# Nanobody substitutions against a lichenan-specific phosphotransferase IIB component

The target is the lichenan-specific phosphotransferase enzyme IIB component from Bacillota.

Target sequence: MKNIMLMCNAGMSTSVLVRKMERVVEERNLELTIWAISETDFEKNWRKADAILLGPQVNYMKDKVIETVGDNVSVAVIDIVDYGRMNGEKVLDLAISLL

Starting nanobody, numbered sequentially along its chain: QVQLQESGGGLVQAGGSLRLSCTASGRTDGILIAGWFRQAPGKEREFVATVDYATGITDYADSVKGRFTISRDNAKNTVYLQMNSLKPEDTAVYYCAAPVDISVLGGEYDDYWGQGTQVTVSS

Here is the predicted structure of the unmutated complex.
């Protein structure tokens, strides 16, 4: 069971994106979990992640996140168009490419 | 900027119906999806329903499936939530929301939210 962690601000966009990603996981019968955290929970939770996706609102943290996790976890920023359109399939494909 | 204005809340007896409206104004050409969230006293805000403008696909929380219907009127920039078979546990402030305007790249941004409309369902 692989754990995909999104670091985003809490809100409508994050909630919808996670739900759409979970639907694709279910449709493809994948063994993945999807969950979102806030910036303040990152330090305590990043070790649970097999891959980390950053929402565009926290793009400014990319270098700090990569420095913190090192080679242990792959990190990518979600494309702003895919985020804005809530494209769960493309965002999930990005996460899978990091695994 | 986008402004969202909810209306249609009120007091209703259990088993009754209400229709909420959310009208968007300002720079609305970037809105690709819209939805409803709700927050009961002492609880976290929870997802209720969304509609994707490009595909027409809708999504609902399990607690409201079969009772609530989300729809839109593109000509009026309005999203509706038809709430049928209302229960006391549906009592909450209902918020309309839309995602951040993707045409504003490179800055900090949050989703757009309305101010909320109270729905109260009496037993």
């Amino acid at each position: 069971m692989k754990n995909i962690m999104l670091m985003c601000n809490a809100g409508m966009s994050t909630s919808v994106l996670v739900r759409k990603m979970e639907r694709v996981v279910e449709e493809r019968n994948l063994e993945l979990t999807i969950w979102a955290i806030s910036e303040t929970d990152f330090e305590k939770n990043w070790r649970k992640a097999d891959a980390i996706l950053l929402g565009p609102q926290v793009n400014y943290m990319k270098d700090k996140v990569i420095e913190t996790v090192g080679d242990n976890v792959s990190v990518a920023v979600i494309d702003i168009v895919d985020y804005g359109r809530m494209n769960g399939e493309k965002v999930l494909d990005l996460a899978i490419s990091l695994l | 900027q986008v402004q969202l204005q909810e209306s249609g809340g009120g007091l209703v007896q259990a088993g009754g119906s209400l229709r909420l409206s959310c009208t968007a104004s300002g720079r609305t050409d970037g809105i690709l999806i819209a939805g409803w969230f709700r927050q009961a006293p002492g609880k976290e805000r929870e997802f209720v329903a969304t509609v994707d403008y490009a595909t027409g696909i809708t999504d609902y929380a399990d607690s409201v499936k079969g009772r609530f219907t989300i729809s839109r009127d593109n000509a009026k920039n309005t999203v509706y939530l038809q709430m049928n078979s209302l229960k006391p546990e549906d009592t909450a402030v209902y918020y309309c929301a839309a995602p951040v305007d993707i045409s504003v790249l490179g800055g900090e941004y949050d989703d757009y939210w309305g101010q909320g409309t109270q729905v109260t369902v009496s037993s």

All structures and binding changes described here are computational predictions, not experimental observations.

## D59M + P99A

With D59M + P99A, the design ranked lower than the starting nanobody, the first baseline. The binder's D59, in CDR2, had formed salt bridges with target R19 and R23, while P99 in CDR3 rested against target M12. Methionine cannot pair with arginine's charge and alanine offers less surface, so either change could have hurt. The variant's pose was too uncertain to tell.

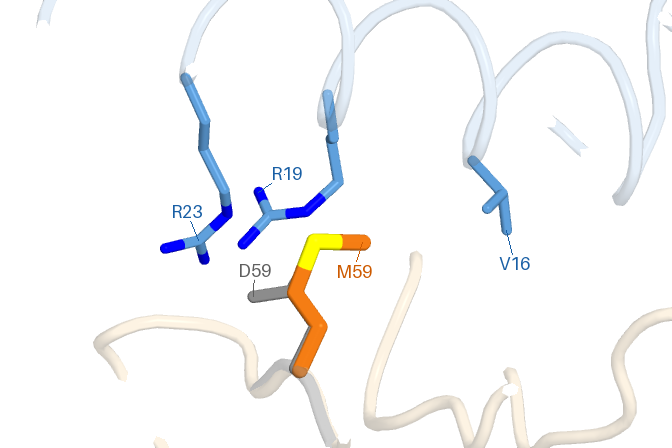
D59M near target V16, R19 and R23, with the variant laid onto the baseline pose, the old side chain in gray, the new one in orange and target residues in blue. The close-ups each come from a single predicted structure, whose polar contacts are dashed; the text counts only contacts that most of the models share.

## A98V

A98V left the ranking about where it was, and the baseline stayed. This CDR3 alanine had only grazed target M12. The valine variant had no reliable pose, so what its extra methyl groups did is unclear.

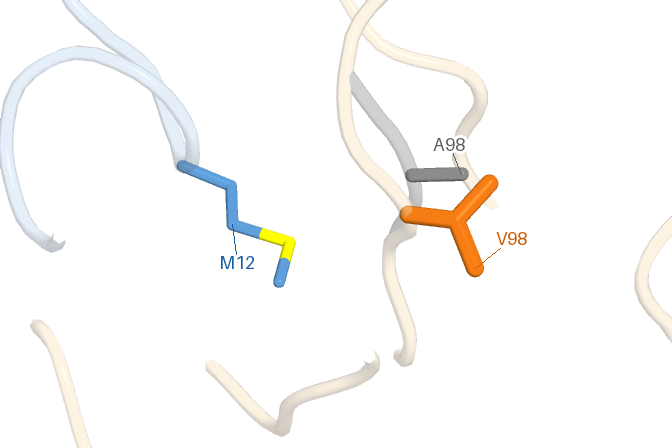
A98V beside target M12.

## T50W + D111Y

T50W + D111Y ranked lower. T50 in CDR2 had lightly touched target M12 and V16. D111 in CDR3 had hydrogen-bonded to target S13 and to the backbone of M12 and S13. Tyrosine removed that carboxylate and tryptophan may have crowded its neighbors, though neither explanation could be checked against a dependable pose.

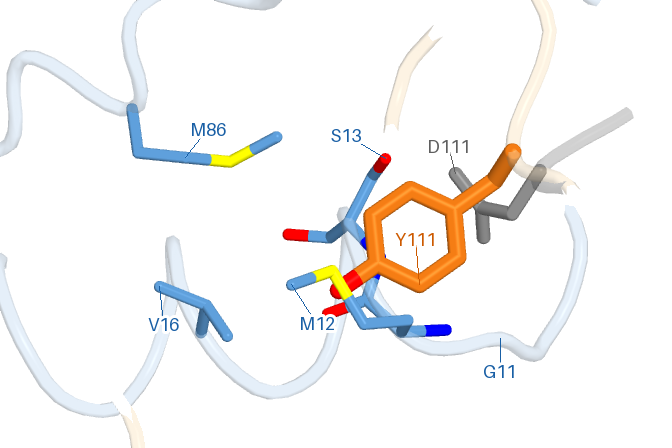
D111Y overlaid on the baseline pose near target G11, M12, S13, V16 and M86.

## P99I

P99I ranked higher and became the baseline. Where proline had met only target M12, isoleucine also reached S13 and M86, suggesting that this methionine-rich patch had room for more hydrophobic surface. Elsewhere, binder Y109 gained contact with target G84. The improvement came despite binder L32 leaving target R85 and binder D52 losing its salt bridge to target K20.

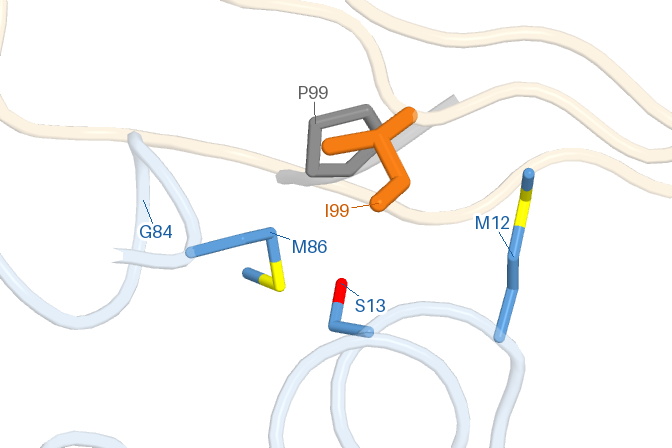
P99I among target M12, S13, G84 and M86.

## Y109F + D111E

The CDR3 pair Y109F + D111E lifted the design higher in the ranking and joined P99I in the baseline. Phenylalanine kept tyrosine's contact with target G84 and added R85. The longer glutamate preserved the hydrogen bonds at target M12 and S13 while reaching G11. Binder D52 also regained its salt bridge to target K20, and binder D101 formed one with R85. Neither substitution could be credited separately.

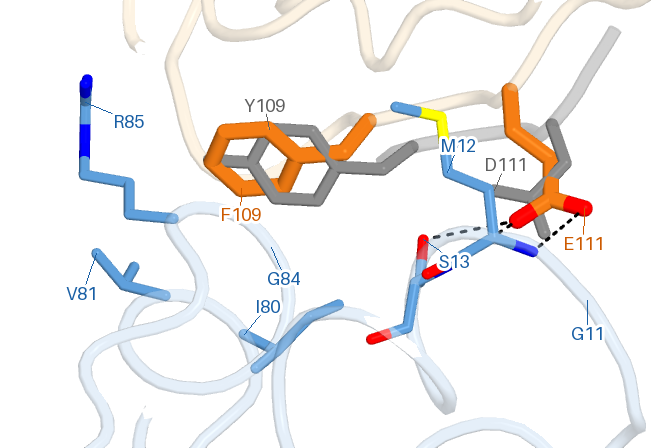
Y109F + D111E with target G11, M12, S13, I80, V81, G84 and R85.

## D101R

On its own, D101R ranked lower. The CDR3 aspartate had paired with target R85, whereas arginine found no lasting partner, plausibly because the two positive charges repelled. Binder F109 traded R85 for target S13, Y83 and M86, and binder I33 and I99 both lost M86.

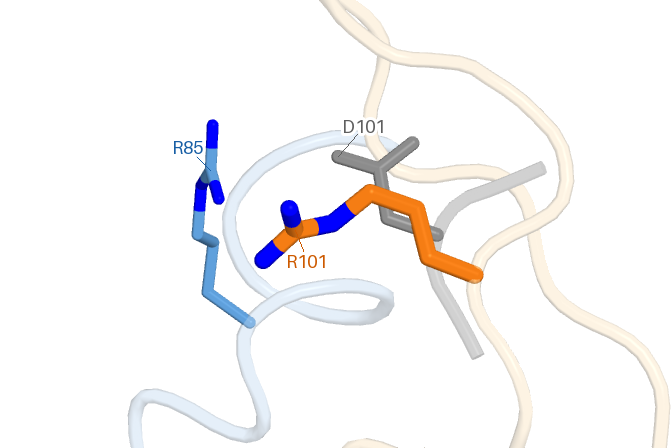
D101R beside target R85.

## D101R + G107A

D101R + G107A also fell below the baseline. The salt bridge to target R85 disappeared again, and binder F109 exchanged R85 for Y83. Alanine at CDR3 position 107 skimmed target I80 and V81 just as glycine had, offering no evident compensation for the charge reversal.

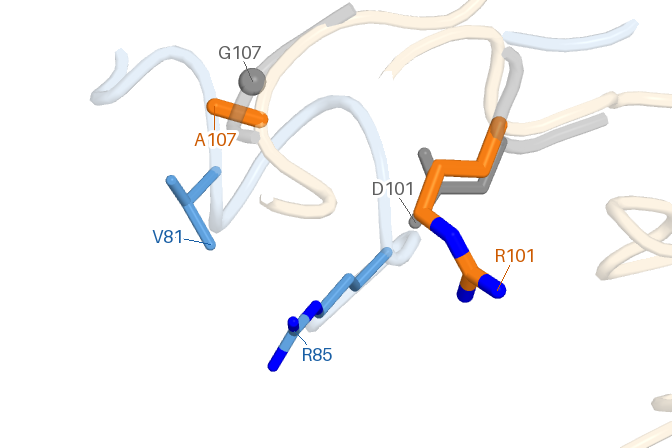
D101R + G107A near target V81 and R85.

## D52T + E111F

The ranking was far lower for D52T + E111F. Threonine removed the CDR2 charge that had paired with target K20, and phenylalanine's side chain could not reproduce glutamate's hydrogen bonds at target M12 and S13. Losing both acids was a plausible cause, although the variant could not be placed with confidence.

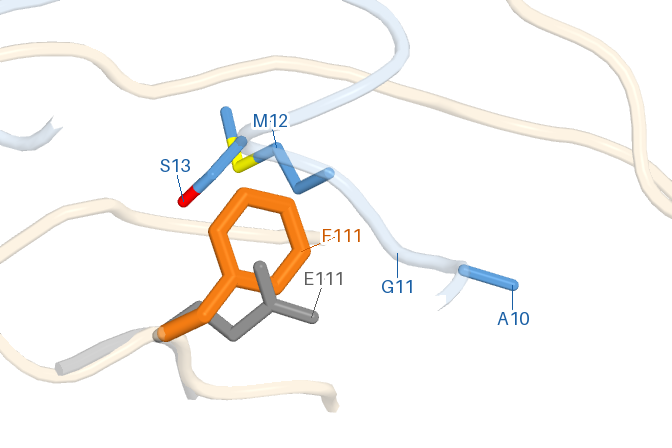
E111F laid onto the baseline pose near target A10, G11, M12 and S13.

## G35L

G35L alone sent the design far lower. This CDR1 glycine had made only glancing contact with target M12. No trustworthy pose emerged, but a leucine may have intruded on the space that M12 occupied or disturbed the nanobody's own packing.

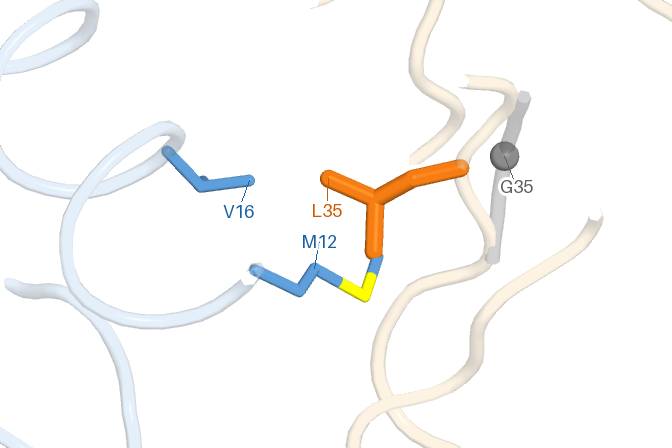
G35L overlaid on the baseline pose beside target M12 and V16.

## F109W + E111D

F109W + E111D ranked far lower. Tryptophan kept target G84 and spread to P56, I80 and Y83, but gave up R85. Aspartate retained the hydrogen bonds at target M12 and S13 while no longer reaching G11. Binder I99 picked up target V16, and binder D101 lost its salt bridge to R85. The broader aromatic contact apparently did not offset the losses.

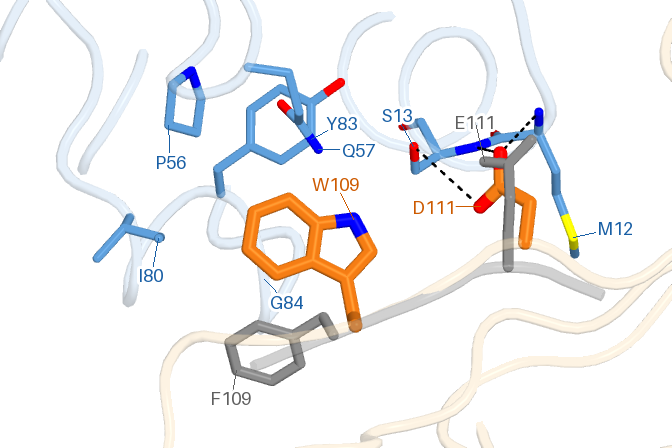
F109W + E111D with target M12, S13, P56, Q57, I80, Y83 and G84.

## D59E + A97L

Combining D59E with A97L produced a far lower ranking. Glutamate kept the charge that had attracted target R19 and R23, but on a longer side chain. Leucine added bulk in CDR3, where A97 already lay against target M12. Crowding or altered salt-bridge geometry could have been responsible, and the uncertain pose left both possibilities open.

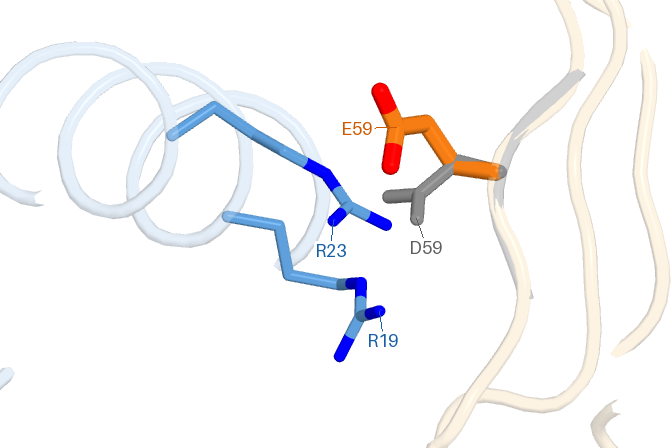
D59E laid onto the baseline pose near target R19 and R23.

## D101N + F109L

D101N + F109L came out lower than the baseline. Asparagine resembles aspartate in shape but lacks its charge, and it made no persistent contact in place of the salt bridge to target R85. Leucine touched target Y83 and G84 but not R85, while binder I99 swapped target M86 for V16. The result again fitted a preference for engaging R85.

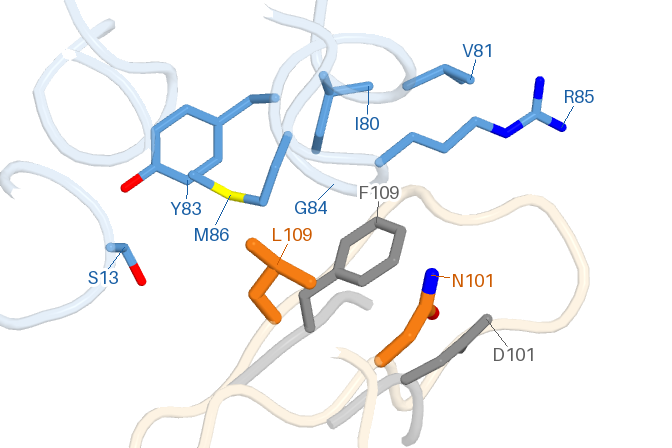
F109L + D101N with target S13, I80, V81, Y83, G84, R85 and M86.

## T50S

With T50S the design ranked about level, so threonine was kept. Serine lost the faint contacts with target M12 and V16, while binder I33 gained contact with V16. Threonine's methyl group appeared to be dispensable.

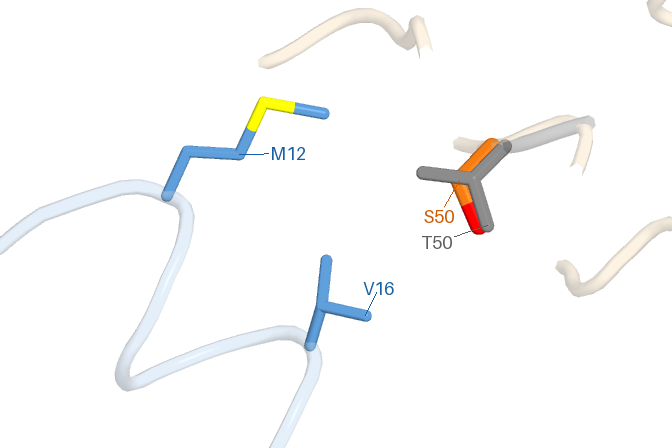
T50S near target M12 and V16.

## T50V

T50V ranked lower. Valine brushed target M12 and V16 much as threonine had, so the contacts did not explain the decline. Since serine had been tolerated, the hydroxyl that valine lacks may have mattered.

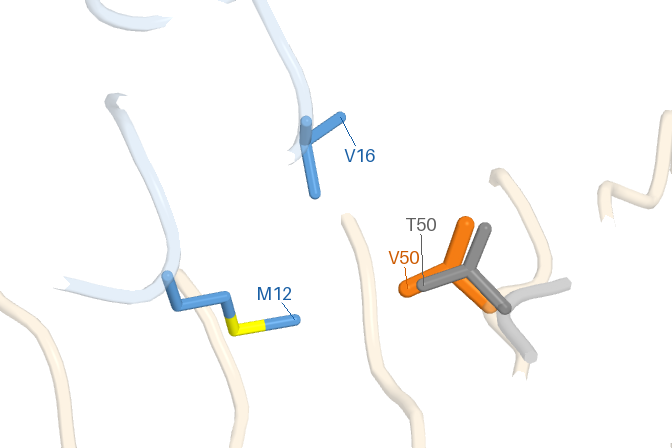
T50V near target M12 and V16.

## D52L + A97G

D52L + A97G dropped the design far lower. Leucine could not form the salt bridge to target K20, and glycine removed the methyl group that had met target M12. The modelled arrangement was unreliable, leaving the cost of each change unknown.

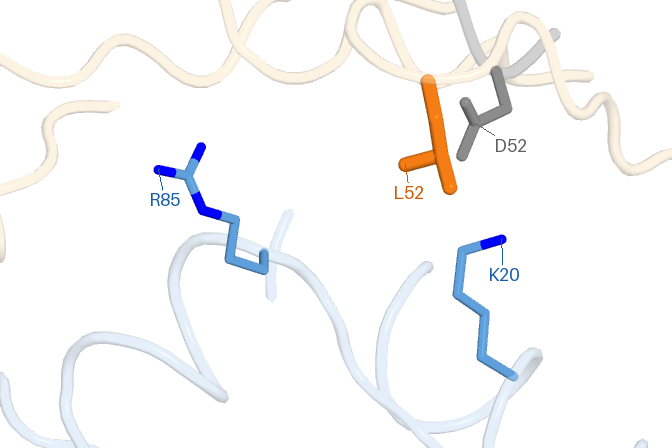
D52L with target K20 and R85.

## I99R + E111H

The design carrying I99R + E111H ranked far lower. Arginine put a charge where isoleucine had nestled against target M12, S13 and M86, and histidine replaced the neighboring hydrogen-bonding carboxylate. Both changes seemed ill suited to the region around M12, though there was no firm pose to confirm this.

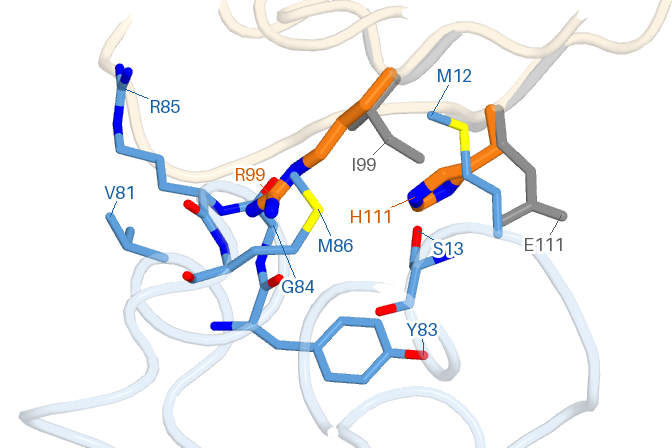
I99R + E111H overlaid on the baseline pose near target M12, S13, V81, Y83, G84, R85 and M86.

## T50D + I99F

T50D + I99F ranked lower. Aspartate made a new salt bridge with target R19, and phenylalanine added target Y83 and G84 to isoleucine's contacts. However, the salt bridges from binder D52 to target K20 and from binder D101 to target R85 vanished, and binder F109 traded R85 for Y83. Those losses may have outweighed the gains, without showing that a ring at 99 was itself harmful.

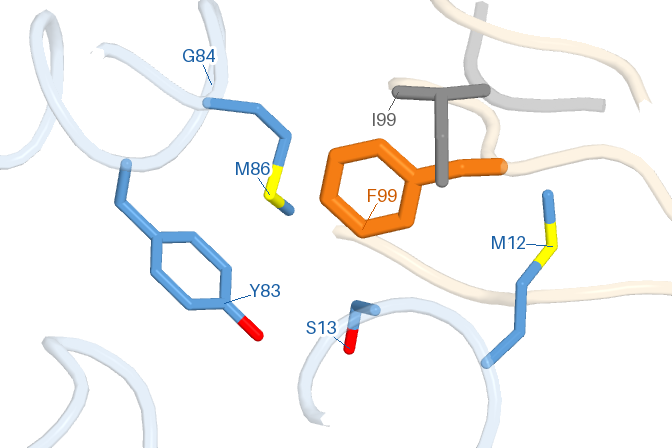
I99F among target M12, S13, Y83, G84 and M86.

## A97Y + D101L

A far lower ranking followed A97Y + D101L. Tyrosine placed a large ring where alanine had fitted against target M12, and leucine removed the charge that paired with target R85. Crowding and a lost salt bridge were both plausible, but the variant's position on the target remained unresolved.

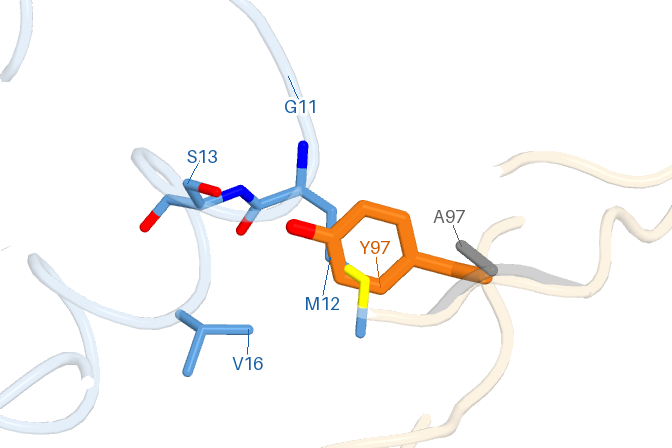
A97Y laid onto the baseline pose near target G11, M12, S13 and V16.

## I99W + G107D

I99W + G107D ranked higher and became the baseline. Tryptophan kept target M12, S13 and M86, extended to Y83 and G84, and hydrogen-bonded to the G84 backbone. Its indole has an NH donor that phenylalanine lacks, and this time no salt bridge was lost. D107 only grazed target I80. The contacts pointed toward tryptophan as the reason, but the two substitutions were not tested apart.

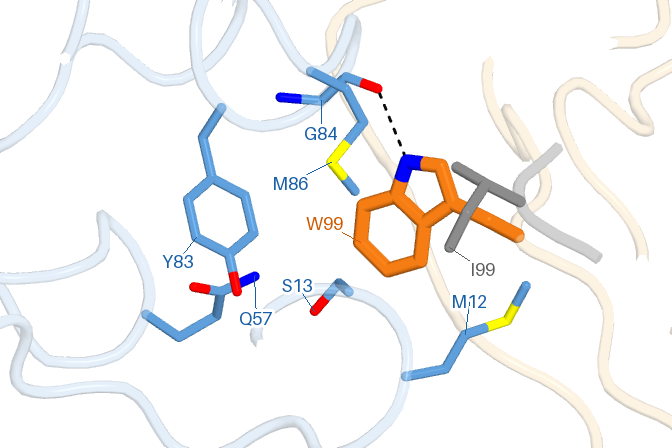
I99W among target M12, S13, Q57, Y83, G84 and M86.

## The resulting nanobody

The best design carried P99W + G107D + Y109F + D111E, all in CDR3. It ranked far higher than the starting nanobody, and its interface was predicted with confidence.

Final sequence: QVQLQESGGGLVQAGGSLRLSCTASGRTDGILIAGWFRQAPGKEREFVATVDYATGITDYADSVKGRFTISRDNAKNTVYLQMNSLKPEDTAVYYCAAWVDISVLGDEFDEYWGQGTQVTVSS

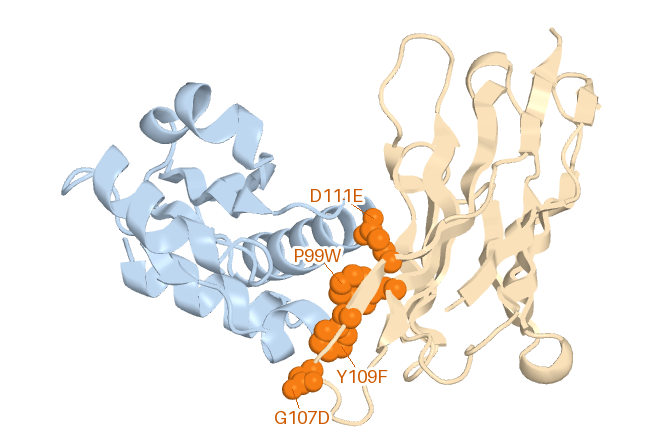
The whole final complex, with the target in pale blue, the binder in pale orange and side chains that differ from the start as orange spheres.

## What this target wants from a binder

The predictions favor a hydrophobic cradle for target M12, formed here by binder I33, F37, A97, W99 and W113. Position 99 suits a large hydrophobic side chain that also reaches target M86. Isoleucine helped on its own, and the best design had tryptophan. Nearby, the predictions favor keeping G35 and A97, although substitutions at 97 were only tried in pairs.

Around that core, they favor acidic binder residues: D52 facing target K20, D59 facing R19 and R23, and D101 facing R85. Position 111 suits a carboxylate that hydrogen-bonds to the target backbone at M12 and S13. The preferred combination was E111 with F109, whose ring ended up against target I80 and G84. Binder F47 and the Y60 backbone also hold target R19, while position 50 appears to suit a small hydroxyl side chain.

The changes to avoid, on these predictions, are bulk at 35 or 97, a positive charge at 101, and replacing the interface acids. Extra contacts did not pay off in designs that also lost the salt bridge to target R85.